Fitting an antibody Fv to the helical face of an ABM domain protein

A tyrosine on one of the target's helices was the landmark of this site, sitting among leucine, valine and methionine side chains with charged and polar residues around them. The target was an ABM domain-containing protein from Alphaproteobacteria. The structures and all verdicts on binding below came from computation, with nothing measured in an experiment.

Target sequence: MYFCLSKVEFESKKSMEVLSSYSDTLAKEKGDELGILMRYRVDISENTGIVVFIYENKKDFEKHYNESIKESIDMLKTQGHWIQLNHGDIKSFTVNNNKIKLDFIDQ

Starting Fv: VH: EVQLQQSGPELVKPGASVKVSCKASGYKITWYPMYWVKQSHGKSLEWIGYILAFFGLESYNQKFKGKATLTVDKSSSTAFMHLNSLTSEDSAVYYCARDASPGLFGMAYWGQGTSVTVSS VL: DIVLTQSPASLAVSLGQRATISCKASQSSSDGEVNYMNWYQQKPGQPPKLLIYADDDRASAIPARFSGSGSGTDFTLNIHPVQEEDAATYYCQQIGVTPATFGGGTKLEIK

Predicted structure:
């Protein structure tokens, strides 16, 4: 599995609210098409948020990056926001609660 | 510099359709909401809807659902509003407008307007 | 739909004096933090020009003599001191509740 973290410092509280809402809607409607297995968003402060994406593999991340994330970075910087992207292979994954069951597809 | 250049005046017959264009320069048209507004002679302004193409979002005033269709062509940097089944009530000046920045909810940049006249 | 009622429909103000324009909404368009009320200026043959957004924030390059204020359903645009170039029609707009709606307009004349 592959991991991507996006940290954004928005120009204003209001722009954070609006842009995050647009991004949440896009992920809900086109997340599967973009190859996203799991997404969650954390508001760190009034103007700073983090979005985490999990993918089946690096190729799915590269598809999402080339089709959406790269342009999103350019858009955010042009609109006066600061953004940093970090990504890499998931080397360890632990679930400590029996309420979650993981099923893997053999391929 | 941000500029919105609209297509010229339209004189059309009842029942016809019209496609008003709005060419954007100075920015990426898909990155900002594009609003459309109707102003009938001697009347106030009516909000038609917006399109935000990068996020795949469209929003319409219920009054204009089925009447207006909003699209964006990224390659020509042009927004379009298609009005169908025209009646004399559709005669107005139509404006395109861009939001100042996402989250400001203010129409900071306006096209010059397109006059649509529906007459028999 | 939220109905915006502007008053007065027209007013004449002497150069250098204060113009006060009222906009009353049939219901609140606030999200509890922001009042989504905008103000526009329109001169004959021109598109509207954004003056004030979010109740009291001035748009880029708008002079400080334009100010917005309000709460709940009652909003005000103030122009002080009034200049000759301020002769125009002024519209309020709410965009907090779909569909966005505009007031009927207020025509300002300079005596």
């Amino acid at each position: 599995m592959y991991f991507c973290l996006s940290k954004v410092e928005f120009e204003s509280k209001k722009s954070m609210e609006v842009l995050s809402s647009y991004s949440d809607t896009l992920a809900k409607e086109k997340g599967d098409e973009l190859g996203i297995l799991m997404r969650y968003r954390v508001d760190i402060s009034e103007n700073t948020g983090i979005v985490v994406f999990i993918y089946e593999n690096k190729k799915d991340f590269e598809k999402h990056y080339n089709e959406s994330i790269k342009e999103s970075i350019d858009m955010l910087k042009t609109q006066g926001h600061w953004i940093q992207l970090n990504h890499g292979d998931i080397k360890s994954f632990t679930v400590n609660n029996n309420k979650i069951k993981l099923d893997f597809i053999d391929q | 510099e941000v500029q919105l250049q609209q297509s010229g005046p339209e004189l059309v017959k009842p029942g016809a359709s019209v496609k008003v264009s709005c060419k954007a320069s100075g920015y990426k048209i898909t990155w900002y909401p594009m609003y459309w507004v109707k102003q009938s002679h001697g009347k106030s302004l009516e909000w038609i809807g917006y399109i935000l193409a990068f996020f795949g979002l469209e929003s319409y005033n219920q009054k204009f659902k089925g009447k207006a269709t909003l699209t964006v062509d990224k390659s020509s940097s042009t927004a379009f509003m298609h009005l169908n089944s025209l009646t004399s009530e559709d005669s107005a000046v139509y404006y395109c407008a861009r939001d100042a920045s996402p989250g400001l909810f203010g129409m900071a940049y306006w096209g010059q307007g397109t006059s649509v006249t529906v007459s028999s | 739909d939220i109905v915006l009622t502007q008053s007065p429909a027209s007013l004449a103000v002497s150069l250098g004096q204060r113009a006060t324009i009222s906009c009353k909404a049939s219901q609140s368009s606030s999200d509890g933090e922001v009042n989504y009320m905008n103000w526009y200026q329109q001169k004959p043959g021109q598109p509207p020009k954004l003056l004030i957004y979010a109740d009291d924030d001035r748009a880029s390059a708008i002079p400080a003599r334009f100010s917005g204020s309000g709460s709940g359903t009652d909003f005000t645009l103030n122009i002080h001191p009034v200049q000759e170039e301020d002769a125009a029609t002024y519209y309020c707009q709410q965009i907090g509740v779909t569909p966005a709606t505009f007031g009927g307009g207020t025509k300002l004349e300079i005596k």

Numbering runs sequentially along each chain. Initially, VH Leu52, Phe55 and Leu57 in CDR-H2 surrounded that tyrosine, target Tyr22. VH Trp31 and Phe54 covered target Glu71 and Met75, while CDR-H3 and CDR-L1 met the stretch around target Lys14. Each round was compared with the template, meaning the best design so far.

The first round changed VH leucine 52 to alanine and VH proline 102 to leucine, and predicted affinity was lower. Ala52 still touched target Tyr22, and Leu102 kept the proline's contacts with target Leu19 and Gln79, but VH Phe55 lost target Leu26. The smaller side chain at 52 may have loosened CDR-H2 packing. Both mutations were dropped.

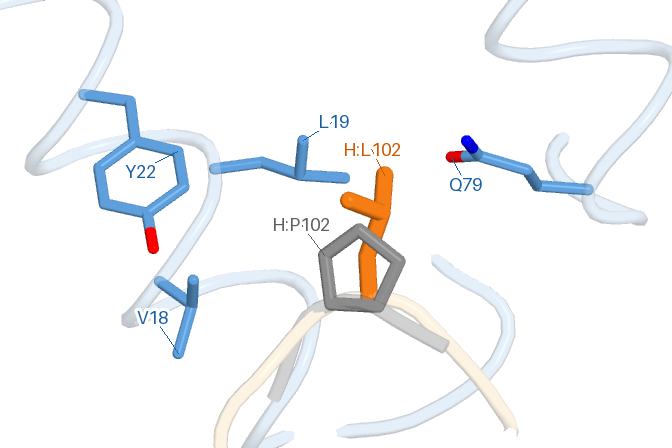
VH proline 102 to leucine near target Val18, Leu19, Tyr22 and Gln79, with the old side chain gray, the new one orange and target residues blue. Dashes in these pictures mark polar contacts in a single prediction; the text goes by what most predictions agree on, which may be fewer bonds.

Next came VH glycine 56 to phenylalanine and VH serine 101 to proline, giving a better predicted binder that became the template. Glycine had made no lasting contact, whereas Phe56 lay against target Leu26 and Lys30, plausibly because a ring suits both a leucine and the carbon stem of a lysine. Position 101 stayed off the target, though proline may have stiffened CDR-H3, and VH Pro102 lost target Leu19.

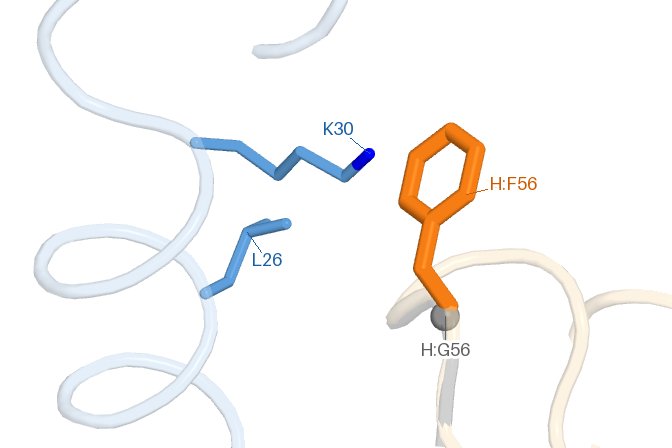
VH glycine 56 to phenylalanine, with target Leu26 and Lys30.

With VH threonine 30 to serine and VH phenylalanine 54 to isoleucine, predicted binding was reduced. Ser30 hydrogen-bonded to target Glu71, which threonine had only grazed. Ile54 kept target Glu71 and Met75 but lost Ser72, so the ring's broader coverage may have mattered more than the new bond. The template stayed.

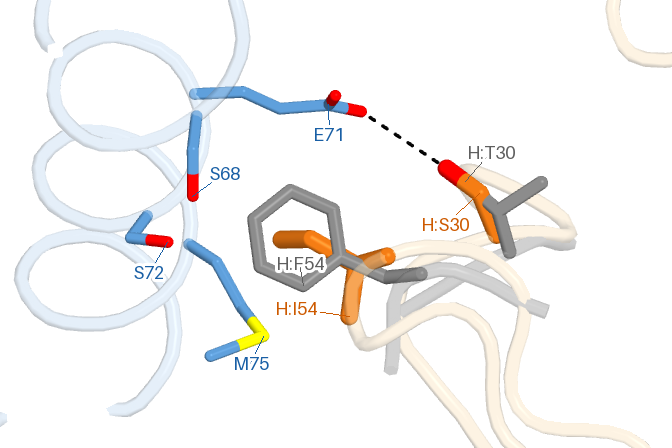
VH phenylalanine 54 to isoleucine and threonine 30 to serine, with target Ser68, Glu71, Ser72 and Met75.

Round four, VH tyrosine 32 to serine plus VH phenylalanine 105 to tyrosine, was far inferior by the score and was discarded. The original rings had rested against target Gln79 and Val18, respectively. The variant could not be placed reliably, leaving no contacts to explain the drop.

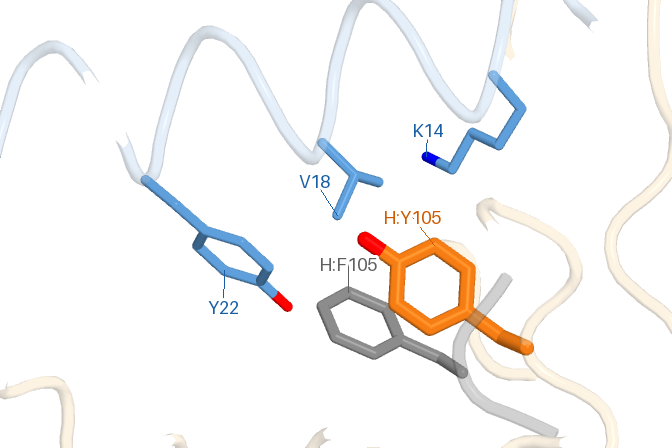
VH phenylalanine 105 to tyrosine, with target Lys14, Val18 and Tyr22.

Changing VH phenylalanine 56 to glycine and VL glutamate 33 to aspartate was computed to be unfavorable. The contacts with target Leu26 and Lys30 vanished. The shorter Asp33 kept the salt bridge to target Lys13 but no longer packed against it. This fitted a useful role for Phe56 without isolating it, and the template kept both residues.

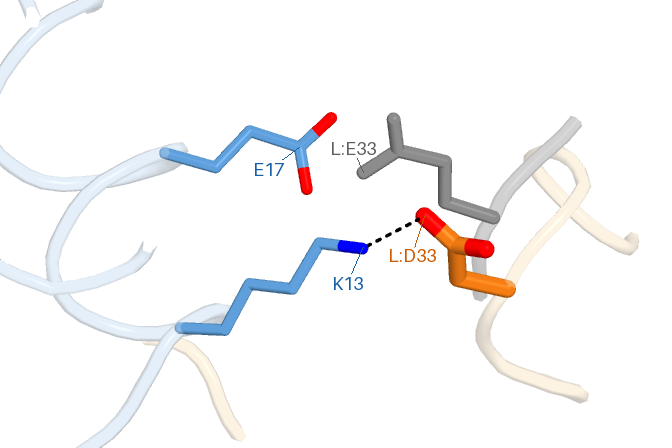
VL glutamate 33 to aspartate, with target Lys13 and Glu17.

Round six combined three VH mutations, threonine 30 to methionine, tyrosine 50 to tryptophan and leucine 52 to aspartate, and predicted affinity was much lower. No trustworthy complex emerged, and none was kept. Leu52 had lain against target Tyr22, with VH Tyr50 just brushing it, so burying a charge or crowding that ring were possible causes.

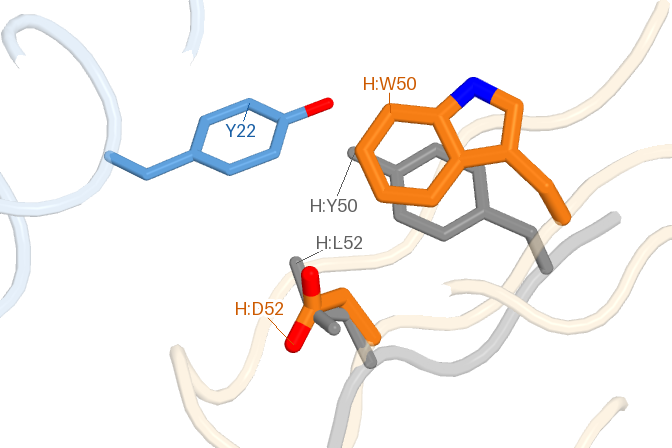
VH tyrosine 50 to tryptophan and leucine 52 to aspartate, with target Tyr22.

VH leucine 57 to methionine, VH leucine 104 to aspartate and VL glutamate 33 to tyrosine made a poorer predicted binder, which was set aside. Met57 preserved the contacts with target Tyr22 and Thr25, and position 104 remained off the target. The visible loss was at VL 33, where neutral tyrosine gave up the salt bridge and packing with target Lys13.

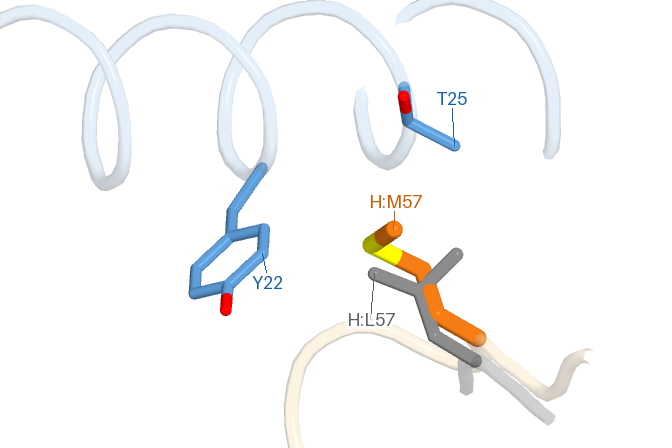
VH leucine 57 to methionine, with target Tyr22 and Thr25.

In round eight, VH phenylalanine 56 to asparagine and VH glycine 103 to tyrosine reduced predicted binding, leaving the template in place. Tyr103 reached target Val18, Leu19 and Tyr22 and hydrogen-bonded to Gln79, while VH Tyr50 gained a hydrogen bond to target Tyr22. However, VH Pro102 lost target Gln79, and the small, polar Asn56 only skimmed target Leu26 and Lys30. Those losses may have outweighed the gains.

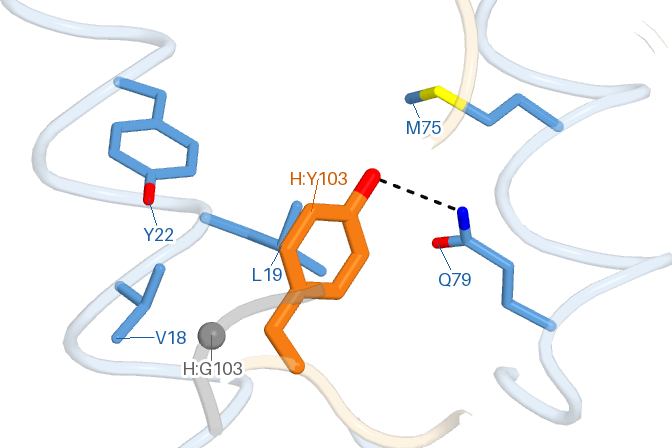
VH glycine 103 to tyrosine, with target Val18, Leu19, Tyr22, Met75 and Gln79.

Pairing VH threonine 30 to valine with VH phenylalanine 55 to methionine was computed to be strongly unfavorable, and both were dropped. Phe55 had bridged two helices, touching target Tyr22, Ser23, Leu26 and Met75. A flexible methionine might fill that space less well, but the variant's placement was too uncertain to tell.

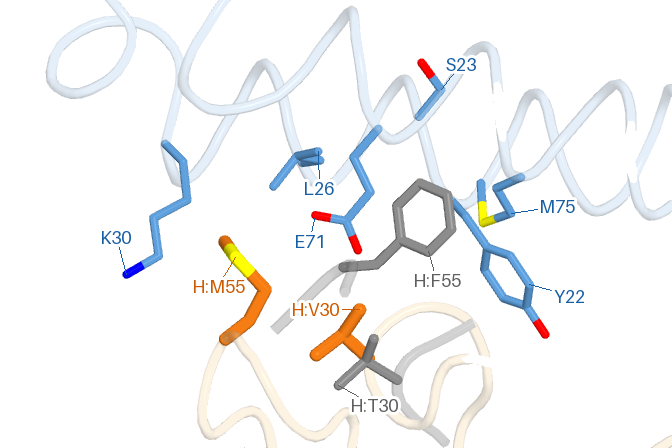
VH phenylalanine 55 to methionine and threonine 30 to valine, laid onto the earlier design's pose, with target Tyr22, Ser23, Leu26, Lys30, Glu71 and Met75.

After VH tryptophan 31 to threonine and VH leucine 52 to tyrosine, predicted affinity was lower. Thr31 kept the backbone hydrogen bond to target Gln79 but lost the indole's bond to Glu71 and its reach to Asp74 and Thr78. VL Glu33 also lost its salt bridge. Tyr52 added target Met75 and a hydrogen bond to Gln79, and VH Thr30 and Tyr50 gained hydrogen bonds too, apparently without compensating. The template was retained.

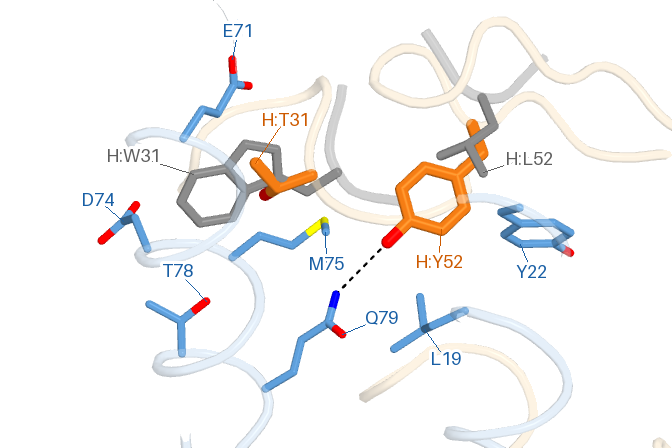
VH tryptophan 31 to threonine and leucine 52 to tyrosine, with target Leu19, Tyr22, Glu71, Asp74, Met75, Thr78 and Gln79.

Round eleven tried VH tyrosine 32 to serine, VH leucine 104 to proline and VL aspartate 57 to glutamate, yielding a much poorer predicted binder that went no further. Pro104 picked up target Val18, and VL 57 stayed clear of the target. Ser32 no longer reached target Gln79, which also lost VH Pro102 and the backbone bond from VH Trp31. Tyr32 may have been organizing that corner.

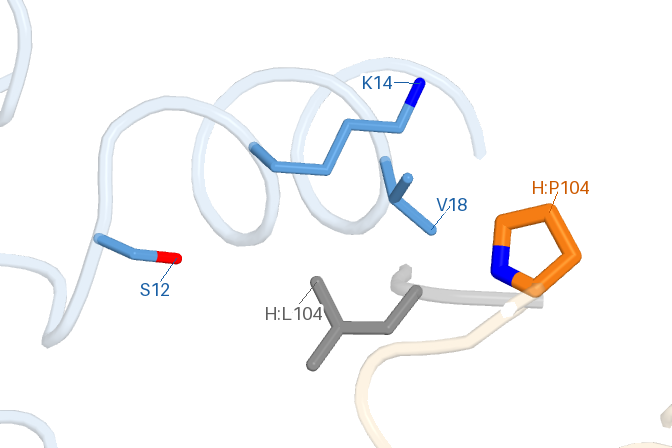
VH leucine 104 to proline, with target Ser12, Lys14 and Val18.

The VH mutations tyrosine 50 to glutamate, phenylalanine 54 to threonine and phenylalanine 105 to tryptophan greatly reduced predicted binding and were rejected. They altered rings near target Tyr22, Met75 and Val18 all at once, and without a dependable model the cause stayed unresolved.

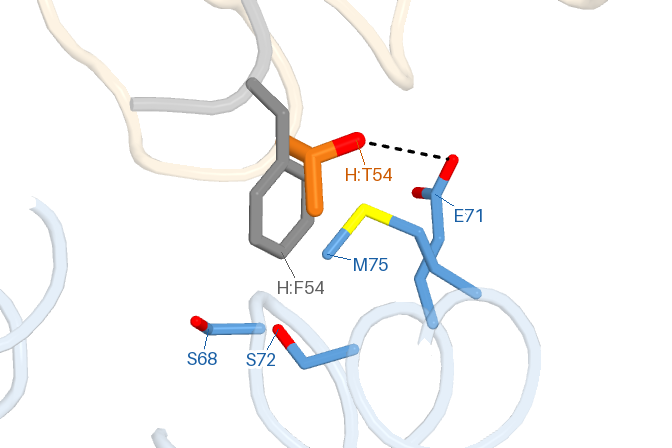
VH phenylalanine 54 to threonine, with target Ser68, Glu71, Ser72 and Met75.

VL valine 34 to isoleucine with VL proline 99 to threonine was inferior by the score, so neither was carried forward. Ile34 newly touched target Glu17, while position 99 stayed off the target. VL Tyr36 and Ala54 gained hydrogen bonds to target Glu17 and Lys14, but the VH Trp31 bond to target Gln79 and the VL Glu33 salt bridge disappeared. The Fv seemed to have shifted, trading contacts at a net cost.

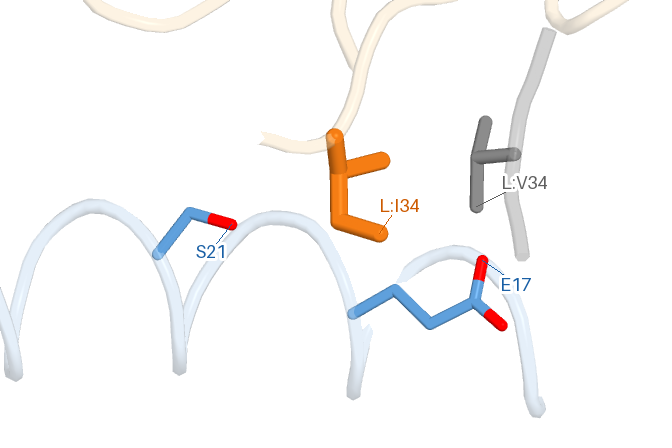
VL valine 34 to isoleucine, with the old binder laid onto the new pose and target Glu17 and Ser21 drawn.

Round fourteen brought VH threonine 30 to tyrosine, VH glycine 103 to tyrosine and VL valine 34 to asparagine, and predicted affinity was lower. Tyr30 hydrogen-bonded to target Glu71, Tyr103 met target Ser15, Val18, Leu19 and Gln79, and Asn34 found no partner. These gains did not explain the result, although replacing glycine might have strained CDR-H3. The template stood.

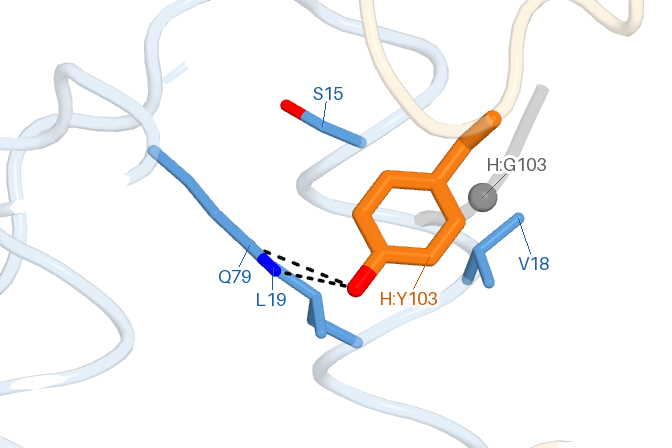
VH glycine 103 to tyrosine, with target Ser15, Val18, Leu19 and Gln79.

Together, VH tyrosine 32 to serine, phenylalanine 54 to leucine and proline 102 to tryptophan were far inferior by the score and were abandoned. Leu54 kept the ring's partners, and Trp102 added target Ser15. Once more, Ser32 lost target Gln79 and the VH Trp31 backbone bond went with it, making position 32 the likeliest source of trouble.

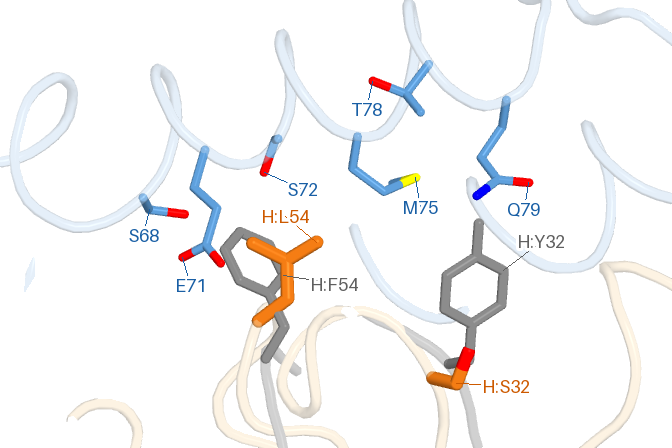
VH phenylalanine 54 to leucine and tyrosine 32 to serine, with target Ser68, Glu71, Ser72, Met75, Thr78 and Gln79.

With VH phenylalanine 55 to tyrosine, VH proline 102 to asparagine and VL tyrosine 36 to leucine, predicted binding was essentially unchanged, as was the template. Tyr55 kept the same neighbors, and Asn102 exchanged target Gln79 for Glu11. Neither residue at VL 36 held a lasting contact, and the VL Glu33 salt bridge was lost.

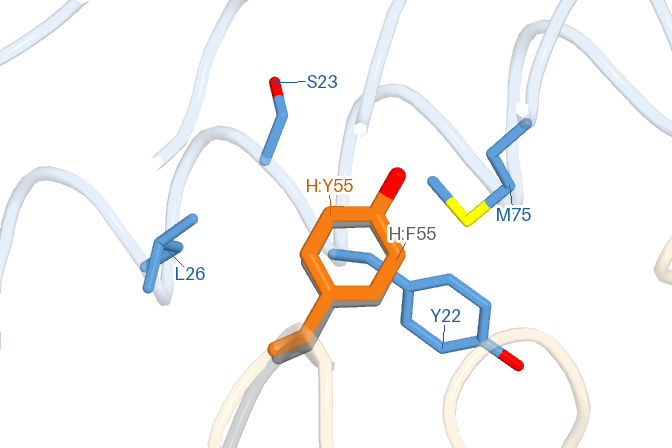
VH phenylalanine 55 to tyrosine, with target Tyr22, Ser23, Leu26 and Met75.

Round seventeen combined VH phenylalanine 55 to tyrosine, proline 102 to asparagine and leucine 104 to alanine, and predicted affinity was higher. Tyr55 again preserved its contacts. Asn102 now hydrogen-bonded to target Glu11 and made a backbone bond with His81, and Ala104 touched target Ser15 and Val18, suggesting that a small residue let the loop settle closer. VL Tyr36 bonded to target Glu17, while VH Lys74 lost its salt bridge to target Glu71. The advantage over the previous round could have come from Ala104, from retaining Tyr36, or both. This became the template.

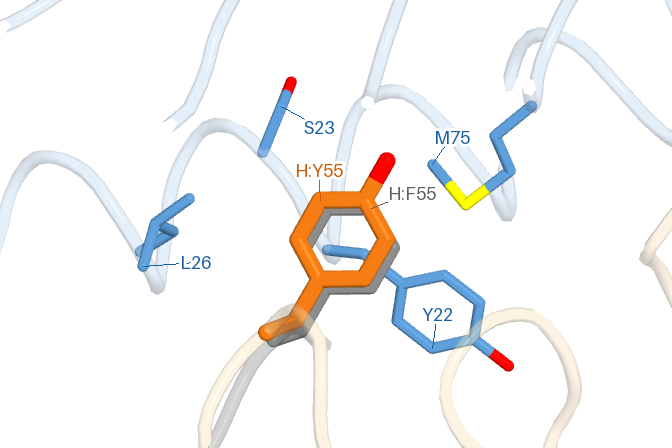
VH phenylalanine 55 to tyrosine, shown against target Tyr22, Ser23, Leu26 and Met75.

VH phenylalanine 105 to leucine and VL asparagine 35 to methionine improved predicted binding, and both were kept. Leu105 maintained the contact with target Val18, and VL 35 stayed off the target. VH Asn102 gained a backbone bond to target Ser15, and VH Ala104 moved from target Ser15 and Val18 to Lys14. The benefit may therefore have come indirectly, through the seating of CDR-H3.

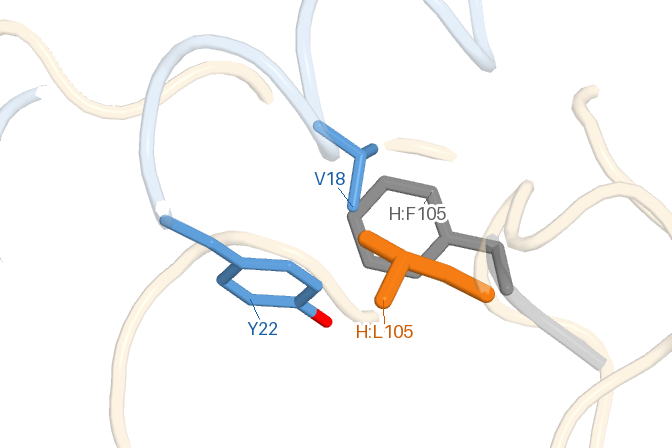
VH phenylalanine 105 to leucine, with target Val18 and Tyr22.

That design was the best overall and a far better predicted binder than the start, with a confidently modelled interface. It carried new residues at VH Tyr55, Phe56, Pro101, Asn102, Ala104 and Leu105, and at VL Met35.

Final Fv: VH: EVQLQQSGPELVKPGASVKVSCKASGYKITWYPMYWVKQSHGKSLEWIGYILAFYFLESYNQKFKGKATLTVDKSSSTAFMHLNSLTSEDSAVYYCARDAPNGALGMAYWGQGTSVTVSS VL: DIVLTQSPASLAVSLGQRATISCKASQSSSDGEVMYMNWYQQKPGQPPKLLIYADDDRASAIPARFSGSGSGTDFTLNIHPVQEEDAATYYCQQIGVTPATFGGGTKLEIK

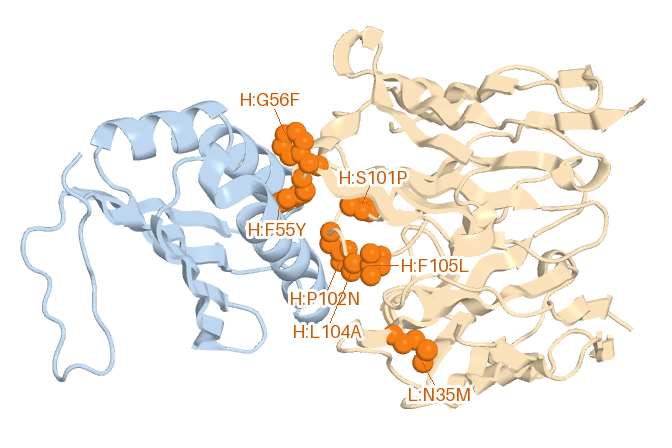
The whole final complex, with the target pale blue, the binder pale orange and side chains that differ from the start as orange spheres.

Since mutations always came in groups, the individual preferences remained inferences. The predictions favored a hydrophobic CDR-H2 over target Tyr22, Leu26 and Met75, with leucines at VH 52 and 57, phenylalanines at 54 and 56, and tyrosine or phenylalanine at 55. They also favored VH Trp31 along target Glu71 to Gln79, with Tyr32 beside it.

In CDR-H3, the predictions favored a polar Asn102 facing target Glu11, small residues at 103 and 104, and leucine at 105 against target Val18. VL supplied the polar edge, with Tyr36 hydrogen-bonded to target Glu17, and the Ala54 backbone and acidic Asp56 holding target Lys14. The changes to avoid, as modelled, were serine at VH 32, removing the rings at VH 31 or 54 to 56, placing acids beside target Tyr22, and adding bulk at VH 103 simply to gain contacts.